Client: The surface in question is the N-terminal tail, a helix and the loop after that helix, on a helix-hairpin-helix protein from Actinomycetes. The binder covering it is a nanobody.

Target sequence: MPPEDSPVPTEYPQSIGRTARRELALNGFTTFDQLTKVTPAELLEIHGVGPKAVRLLTEELTARGQSFAGGQPH

Starting nanobody: EVQLVESGGGVVQPGGSLRLSCAASGSVSSNSQMAWYRQAPGKQRELVALIGASGRINSADSVKGRFTISRVNAKDTVYLQMNSLRPEDTALYYCYMLTDVGGTLLGYWGQGTLVTVSS

Here is the predicted structure of the unmutated complex.
Amino acid sequence: MPPEDSPVPTEYPQSIGRTARRELALNGFTTFDQLTKVTPAELLEIHGVGPKAVRLLTEELTARGQSFAGGQPH
Amino acid sequence: EVQLVESGGGVVQPGGSLRLSCAASGSVSSNSQMAWYRQAPGKQRELVALIGASGRINSADSVKGRFTISRVNAKDTVYLQMNSLRPEDTALYYCYMLTDVGGTLLGYWGQGTLVTVSS
Repeated sequence: MPPEDSPVPTEYPQSIGRTARRELALNGFTTFDQLTKVTPAELLEIHGVGPKAVRLLTEELTARGQSFAGGQPH
Repeated sequence: EVQLVESGGGVVQPGGSLRLSCAASGSVSSNSQMAWYRQAPGKQRELVALIGASGRINSADSVKGRFTISRVNAKDTVYLQMNSLRPEDTALYYCYMLTDVGGTLLGYWGQGTLVTVSS
């Protein structure tokens, strides 16, 4: 039997905005571990993902002891 | 509603190649992610390769350099070129599409195509 249809889970908080969550999912991003493999600049290239979303995701990564692939400068 | 039909599975020797195809039919949005997943007996389903709505590609580490996902722009068709096949690649391969319908993300699964890699 094929897998059943289900809602797409995302770890990202609603605070980053509905559009950002949707576009991230449509480009394969639903977990914080996935974010550690890309840079903030790469995320900003996705339509609908803006500086607010990236800032909030950076804060959550830091709270989890993680960072984007480029890490925090400074 | 979207239906996904996979093809191209079969039996192949280690080191061989196969190309999987998945055709989407129905009301398909251009803003969609397409992917291949696989599931071997007794294992969890895992992502093999994904091509995002923006064209961004991501592949599992276990298949990088061996498997290539591609998409035909005008035909809602995704392919998985599988080279240097190994016995551990044996699995049921599923096509997946995630698309935005009326502001809601909906995921659709194909029925699967079996790939067996054995001597």

Consultant: Every swap is in the nanobody, and numbering runs sequentially along each chain, with no antibody scheme. The structures, and whether binding goes up or down, are computed predictions that no measurement confirms. Each variant is compared with the parent sequence, meaning the best design so far.

Client: In CDR3, L105 rests against R22 and L26 on the target's helix. What does L105Y do?

Consultant: It is predicted to diminish binding sharply. No reliable binding arrangement emerges, so there are no new contacts to explain why.

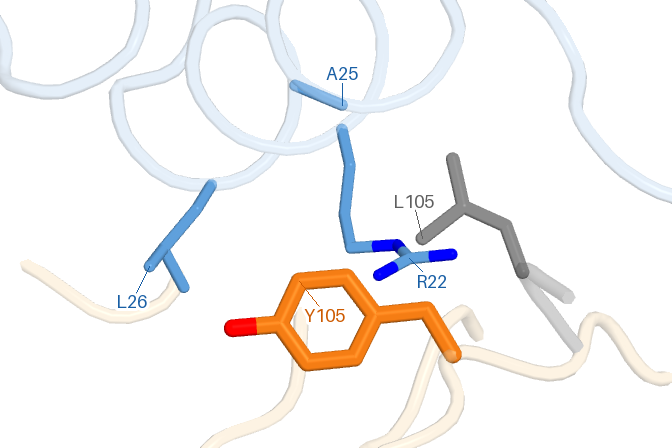
L105Y near target R22, A25 and L26, with the old side chain gray, the new one orange and target residues blue. These views use one predicted model apiece and draw its polar contacts as dashes; the text goes by what most predictions agree on, which may be fewer bonds.

Client: How about Q33R, G52L and G107R together? Q33 in CDR1 hydrogen-bonds to the backbone of target A25 and touches L26. G52 in CDR2 grazes target L26 and N27, and G107 in CDR3 grazes target D5.

Consultant: Predicted affinity decreases steeply, and the nanobody has no dependable placement. Every swap adds bulk, so crowding is plausible, but none can be singled out.

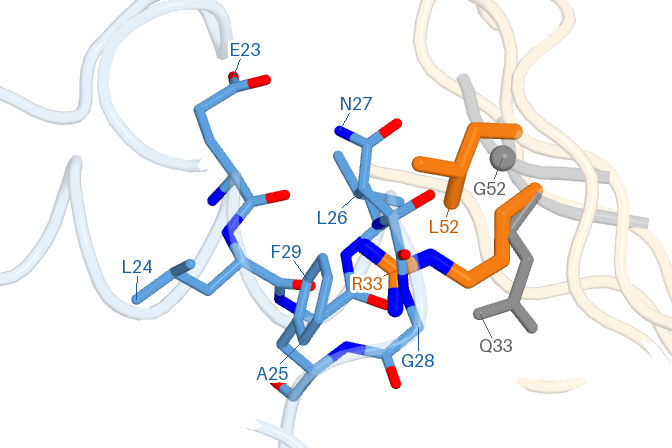
Q33R and G52L beside the target stretch from E23 to F29.

Client: Take R56F and N58H in CDR2, along with L105Y. R56 lies against target F29, N58 has no lasting contact, and L105 meets target R22 and L26.

Consultant: This variant is expected to be a stronger binder and becomes the parent sequence. F56 nestles among target N27, F29, E42 and I46, while H58 reaches target V38. Y105 forms a backbone-to-backbone hydrogen bond with target V8 and leans on R22 and A25. Binder Q33 trades its bond to target A25 for contact with G28.

A phenyl ring plausibly suits the oily F29 and I46 better than arginine does, though the credit is shared. Since L105Y fares badly alone, its effect seems to depend on the accompanying swaps.

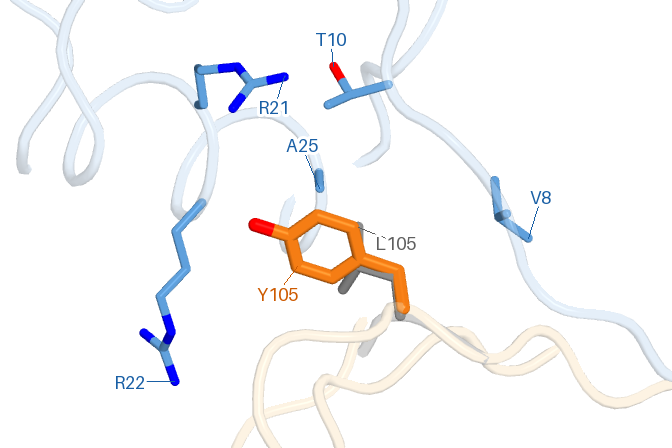
L105Y among target V8, R21, R22 and A25.

Client: Y96, at the base of CDR3, only brushes target V8. What happens with Y96P?

Consultant: Predicted affinity decreases greatly, with no trustworthy model of the complex. Proline removes both the ring and a backbone NH, so it may disturb the strand supporting CDR3.

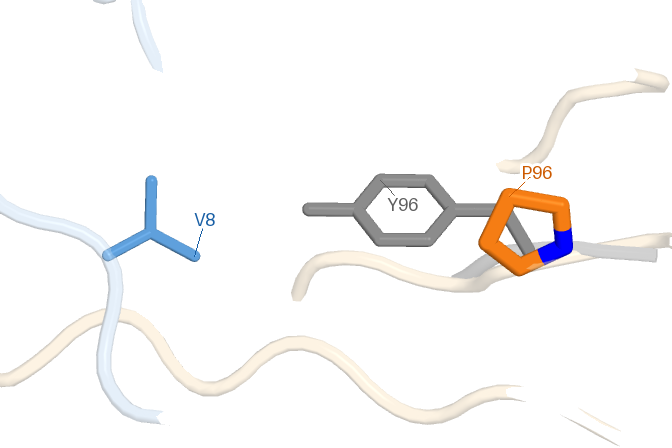
Y96P next to target V8.

Client: And L50H? That CDR2 leucine sits against target G28.

Consultant: The variant is expected to be a much weaker binder. Yet H50 hydrogen-bonds to the backbone of target N27 and touches G28 and F29, and binder H58 gains a bond to the backbone of target K37. The contacts don't explain the loss, though partly burying a polar ring could carry a cost.

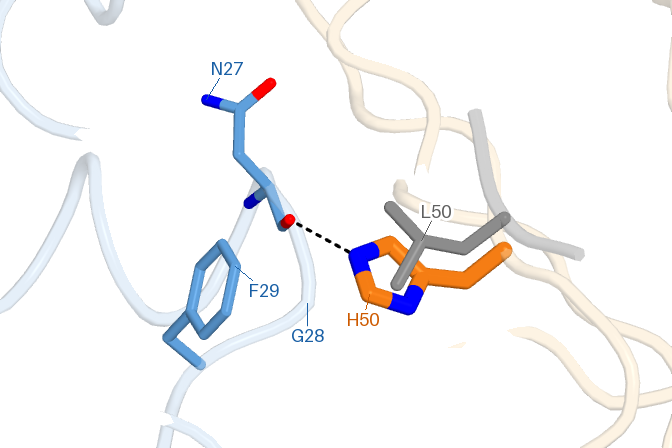
L50H beside target N27, G28 and F29.

Client: Consider L50T with L98P, L106I and Y108F in CDR3. On the target, L50 touches G28, L98 spans V8, A25 and L26, L106 meets P7, and Y108 meets D5.

Consultant: The combination is predicted to diminish binding severely, leaving no credible docking position. Proline at the well-connected position 98 is a suspect, but these swaps aren't separated.

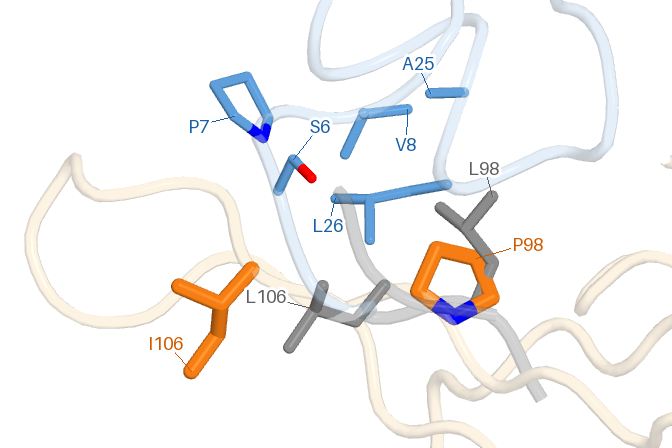
L98P and L106I near target S6, P7, V8, A25 and L26.

Client: What about G52A, S54T and H58S, all in CDR2? G52 skims target L26 and N27, S54 hydrogen-bonds to N27 through backbone and side chain, and H58 touches target V38.

Consultant: A far weaker binder is expected, and its position on the target is unresolved. Alanine might crowd the space at 52, or serine might fall short of V38.

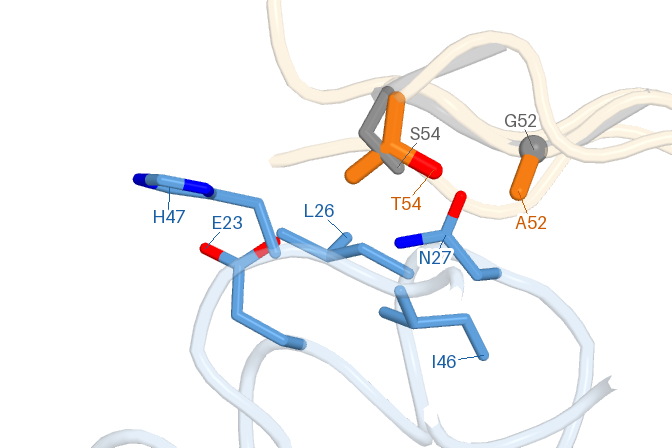
S54T and G52A near target L26, N27, I46 and H47.

Client: N31 in CDR1 hardly reaches target R22 and L26. How does N31Y fare?

Consultant: It is predicted to boost binding, and it joins the parent sequence. Y31 lies across target R22, E23 and L26 and hydrogen-bonds to E23, while binder D100 gains contact with L26. Tyrosine probably suits this mixed patch because its ring covers nonpolar surface while its hydroxyl meets the acid.

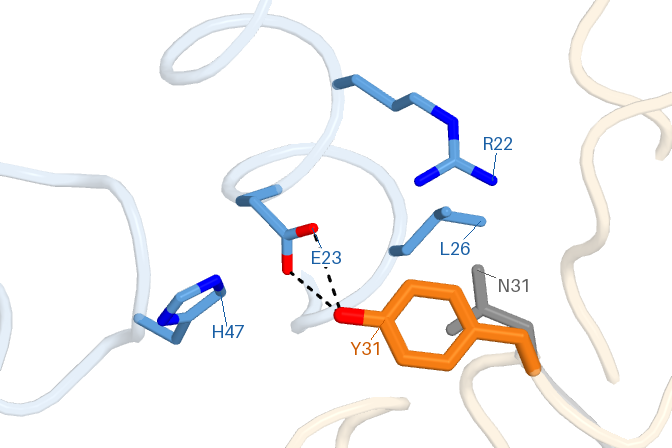
N31Y against target R22, E23 and L26.

Client: Suppose we combine M34R, S54T, T99Q and L106V. M34 in CDR1 has no stable contact, S54 bonds to target N27, T99 in CDR3 grazes target L26, and L106 rests on target P7.

Consultant: Predicted affinity increases, so all four enter the parent sequence. T54 keeps the hydrogen bonds and fits more snugly against target N27. R34 stays clear of the target, and Q99 and V106 touch it only lightly.

Elsewhere, binder Q33 gains a backbone-to-backbone bond with target L26, and binder L98 and Y105 press on that leucine. Binder E1 also no longer sits near the like charge of target D5. Binder Y31 loses target R22, and L50 loosens from target G28. Better seating around L26 may explain the gain, but no single swap can claim it.

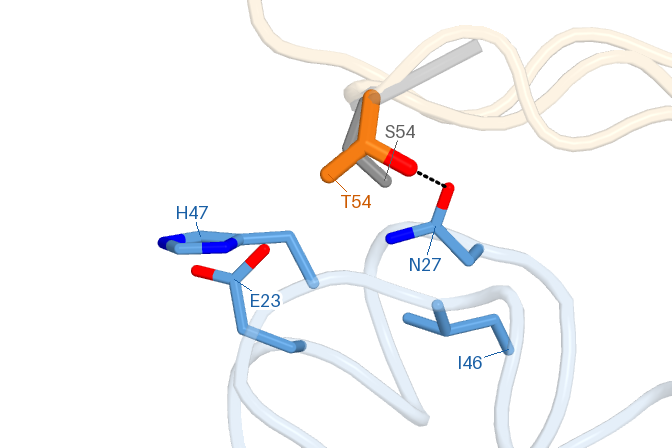
S54T near target E23, N27, I46 and H47.

Client: With T54 bonded to target N27 and nestled against it, what does T54P do?

Consultant: Predicted affinity decreases sharply. P54 gives up N27 and merely brushes target H47, and binder Q33 loses its bond to target L26. Proline lacks the backbone NH and the hydroxyl that serine and threonine share, which likely undoes this anchor.

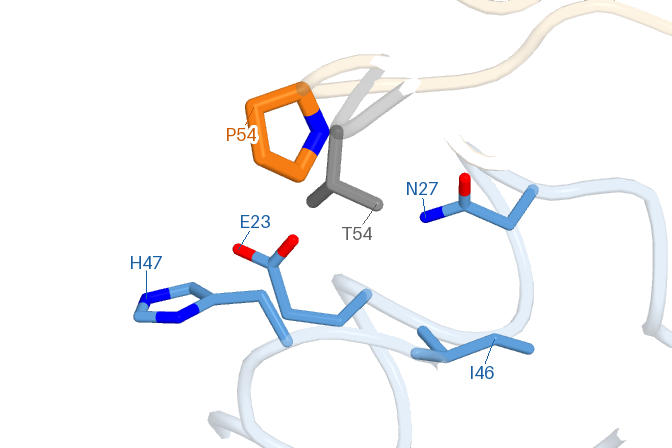
T54P near target N27, I46 and H47.

Client: What of Y31D, Y105L and V106I? Y31 bonds to target E23 and covers L26. Y105 bonds to target V8 and covers R22, A25 and L26, while V106 skims target S6 and P7.

Consultant: Together they are predicted to diminish binding greatly. D31 scarcely reaches target L26, L105 keeps R22 and L26 but drops V8 and A25, and I106 has no lasting contact. Losing both rings, and putting an acid near target E23, could each contribute.

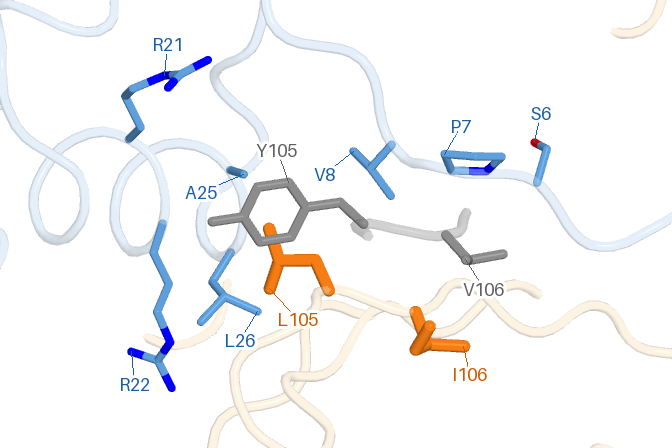
Y105L and V106I near target S6, P7, V8, R22, A25 and L26.

Client: Here are Y31L, G55N, F56W and H58W. On the target, Y31 holds E23 and L26, G55 in CDR2 grazes N27, F56 sits among N27, F29, E42 and I46, and H58 touches V38.

Consultant: This is expected to be a much weaker binder, with no convincing bound arrangement. The tryptophans may be too large, and leucine cannot replace the tyrosine's hydrogen bond, but the cause stays open.

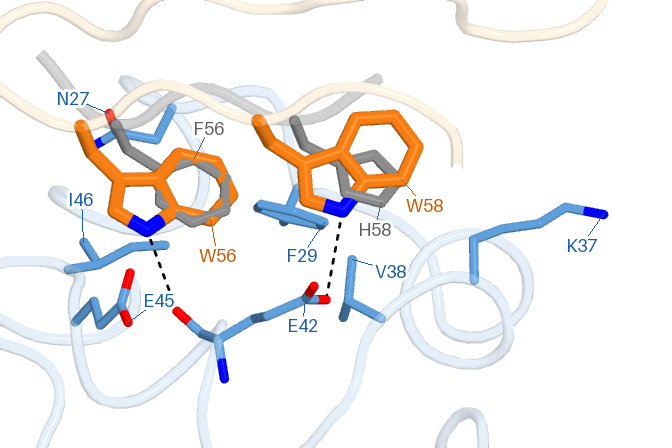
F56W and H58W near target F29, V38, E42 and I46.

Client: And Y31K alone, replacing the tyrosine that meets target E23 and L26?

Consultant: Predicted affinity decreases. K31 forms no salt bridge with target E23 and just grazes L26, and binder Q33, L98 and Y105 each lose an interaction with that leucine. Opposite charge apparently cannot stand in for the ring and hydroxyl.

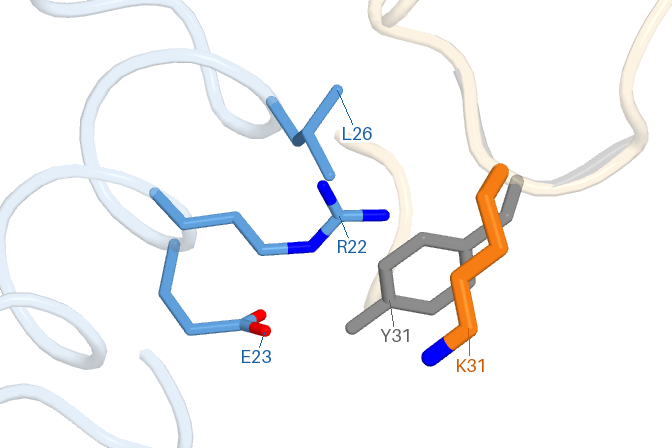
Y31K beside target R22, E23 and L26.

Client: L50 now only skims target N27 and G28. What does L50T do by itself?

Consultant: Predicted affinity is essentially unchanged, and the parent sequence keeps leucine. T50 brushes target N27, while binder L98 loses contact with target L26. The position seems to contribute little directly, tolerating a smaller side chain though not histidine.

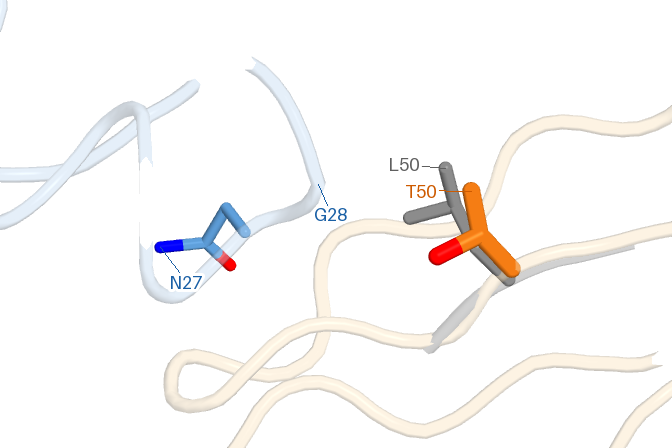
L50T next to target N27 and G28.

Client: L98 lies against target V8 and L26. How about L98H?

Consultant: That swap is predicted to diminish binding substantially. H98 keeps target V8 and bonds to the backbone of A25, but it leaves L26, and binder Q33 loses its bond to L26 too. A nonpolar bridge between tail and helix is probably worth more here than a new hydrogen bond.

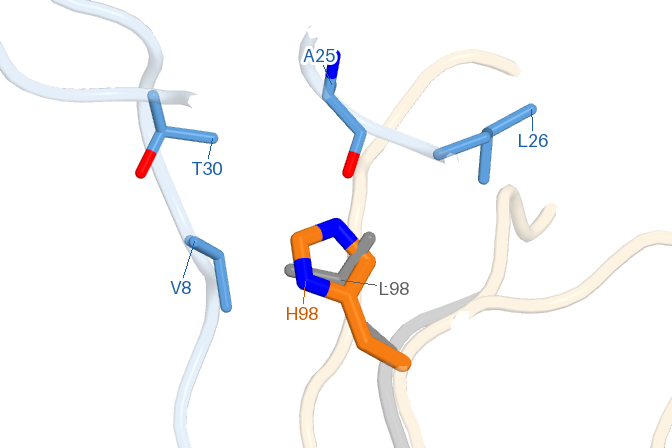
L98H among target V8, A25 and L26.

Client: G107 now makes a backbone-to-backbone hydrogen bond with target S6. What follows from G107I?

Consultant: Expect a far weaker binder. I107 keeps that bond and adds contact with target V8, but binder Q33 loses its bond to target L26 and Y105 slips off the same residue. The bulk may wedge the nanobody slightly away from the helix.

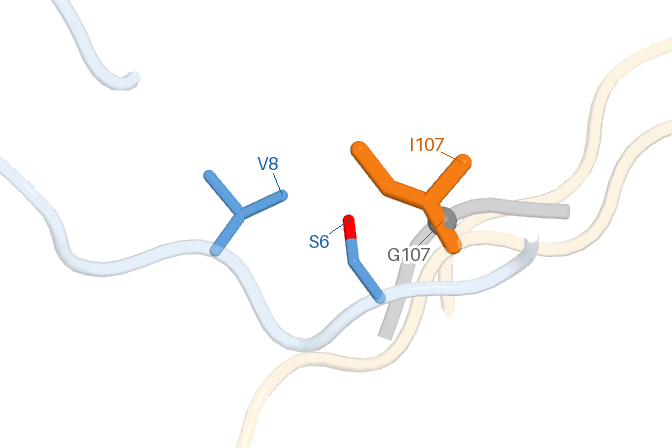
G107I beside target S6 and V8.

Client: Take A53I with Y105L and V106I. A53 in CDR2 touches target L26 and uses its backbone to bond with L26 and N27. Y105 links target V8 to the helix, and V106 skims target S6 and P7.

Consultant: Predicted affinity decreases markedly. I53 keeps the alanine's contacts, but L105 lets go of target V8 and A25, and I106 makes no steady contact. Binder Q33 loses its bond to target L26, and H58 leaves target V38. The same shifts appear in the other variant carrying Y105L and V106I, which casts suspicion on that pair.

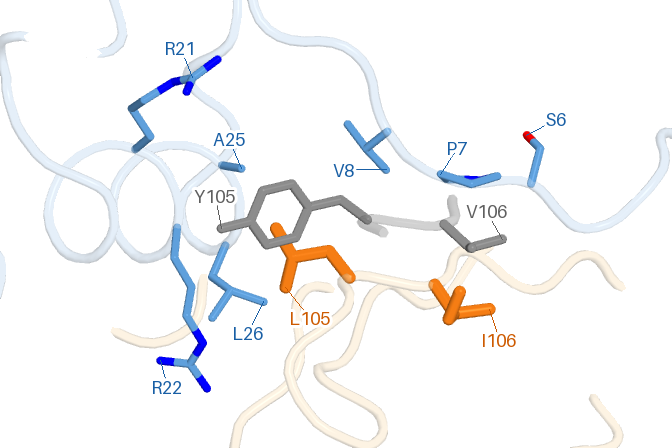
Y105L and V106I with target S6, P7, V8, R22, A25 and L26.

Client: What about G55I, D100L and G107W? G55 grazes target N27, D100 in CDR3 forms a salt bridge with target R22, and G107 bonds to target S6.

Consultant: The set is predicted to diminish binding heavily. The nanobody shifts, and its Q33 comes off target L26. I55 still only grazes target N27, L100 touches R22 and L26 without the salt bridge, and W107 leans on S6 without the backbone bond. Nonpolar contact seems a poor trade for those polar links, though the swaps aren't separable.

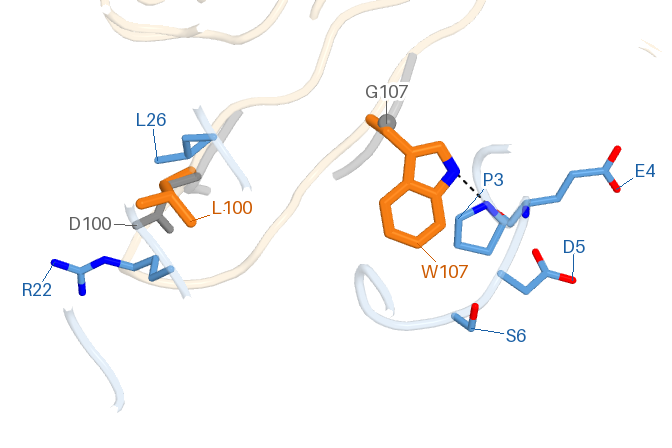
G107W and D100L near target D5, S6, R22 and L26.

Client: G52 sits just within reach of target L26 and N27. What does G52N do?

Consultant: Predicted affinity decreases drastically, and no reliable complex emerges. With the leucine- and alanine-containing variants also faring badly, this suggests the position lacks room for a side chain or needs glycine's flexibility.

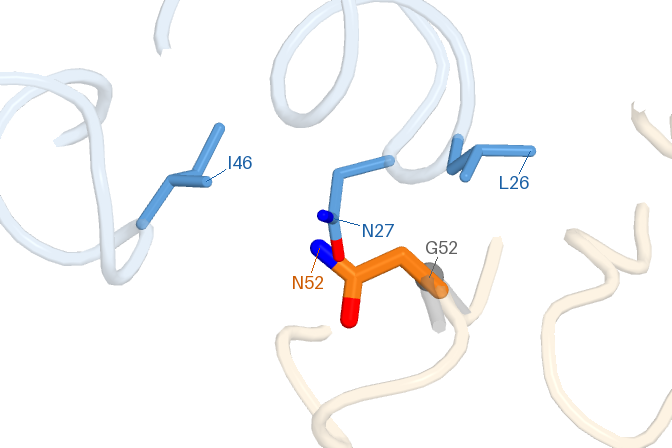
G52N near target L26, N27 and I46.

Client: Which design comes out best overall?

Consultant: The parent sequence carrying N31Y, M34R, S54T, R56F, N58H, T99Q, L105Y and L106V, which is expected to be a much stronger binder than the start. Its interface is modelled with confidence.

Final nanobody: EVQLVESGGGVVQPGGSLRLSCAASGSVSSYSQRAWYRQAPGKQRELVALIGATGFIHSADSVKGRFTISRVNAKDTVYLQMNSLRPEDTALYYCYMLQDVGGTYVGYWGQGTLVTVSS

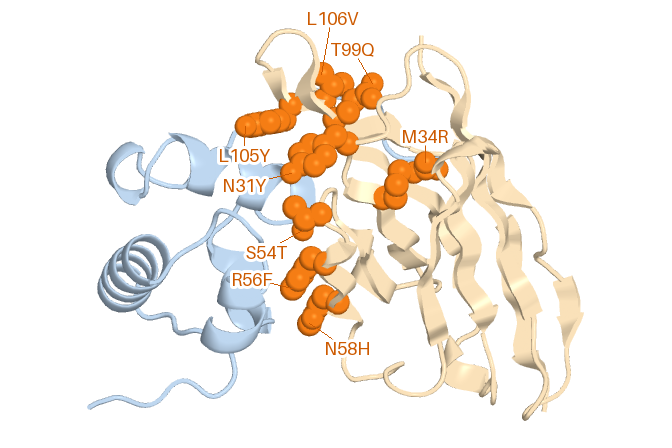
The whole final complex, with the target pale blue, the binder pale orange and side chains that differ from the start as orange spheres.

Client: So what does this target want from a binder?

Consultant: The predictions favor a close fit around target L26, supplied by binder Y31, Q33, A53, L98 and Y105. They prefer tyrosine at 31, which also bonds to target E23, and nonpolar leucine at 98. At 54, a small hydroxyl side chain with a free backbone NH anchors target N27.

Phenylalanine at 56 against target F29 and I46, histidine at 58 against V38, and tyrosine at 105 are favored as a group. The best model also keeps binder D100 paired with target R22. It holds the target's tail through backbone bonds from 105, 107 and 109, with framework R45, Y94 and W109 against target P3.

The predictions argue against replacing glycine at 52 or 107, against proline at 54 or 96, histidine at 50 or 98, and lysine at 31. They especially disfavor adding a local contact at the cost of the hold on target L26.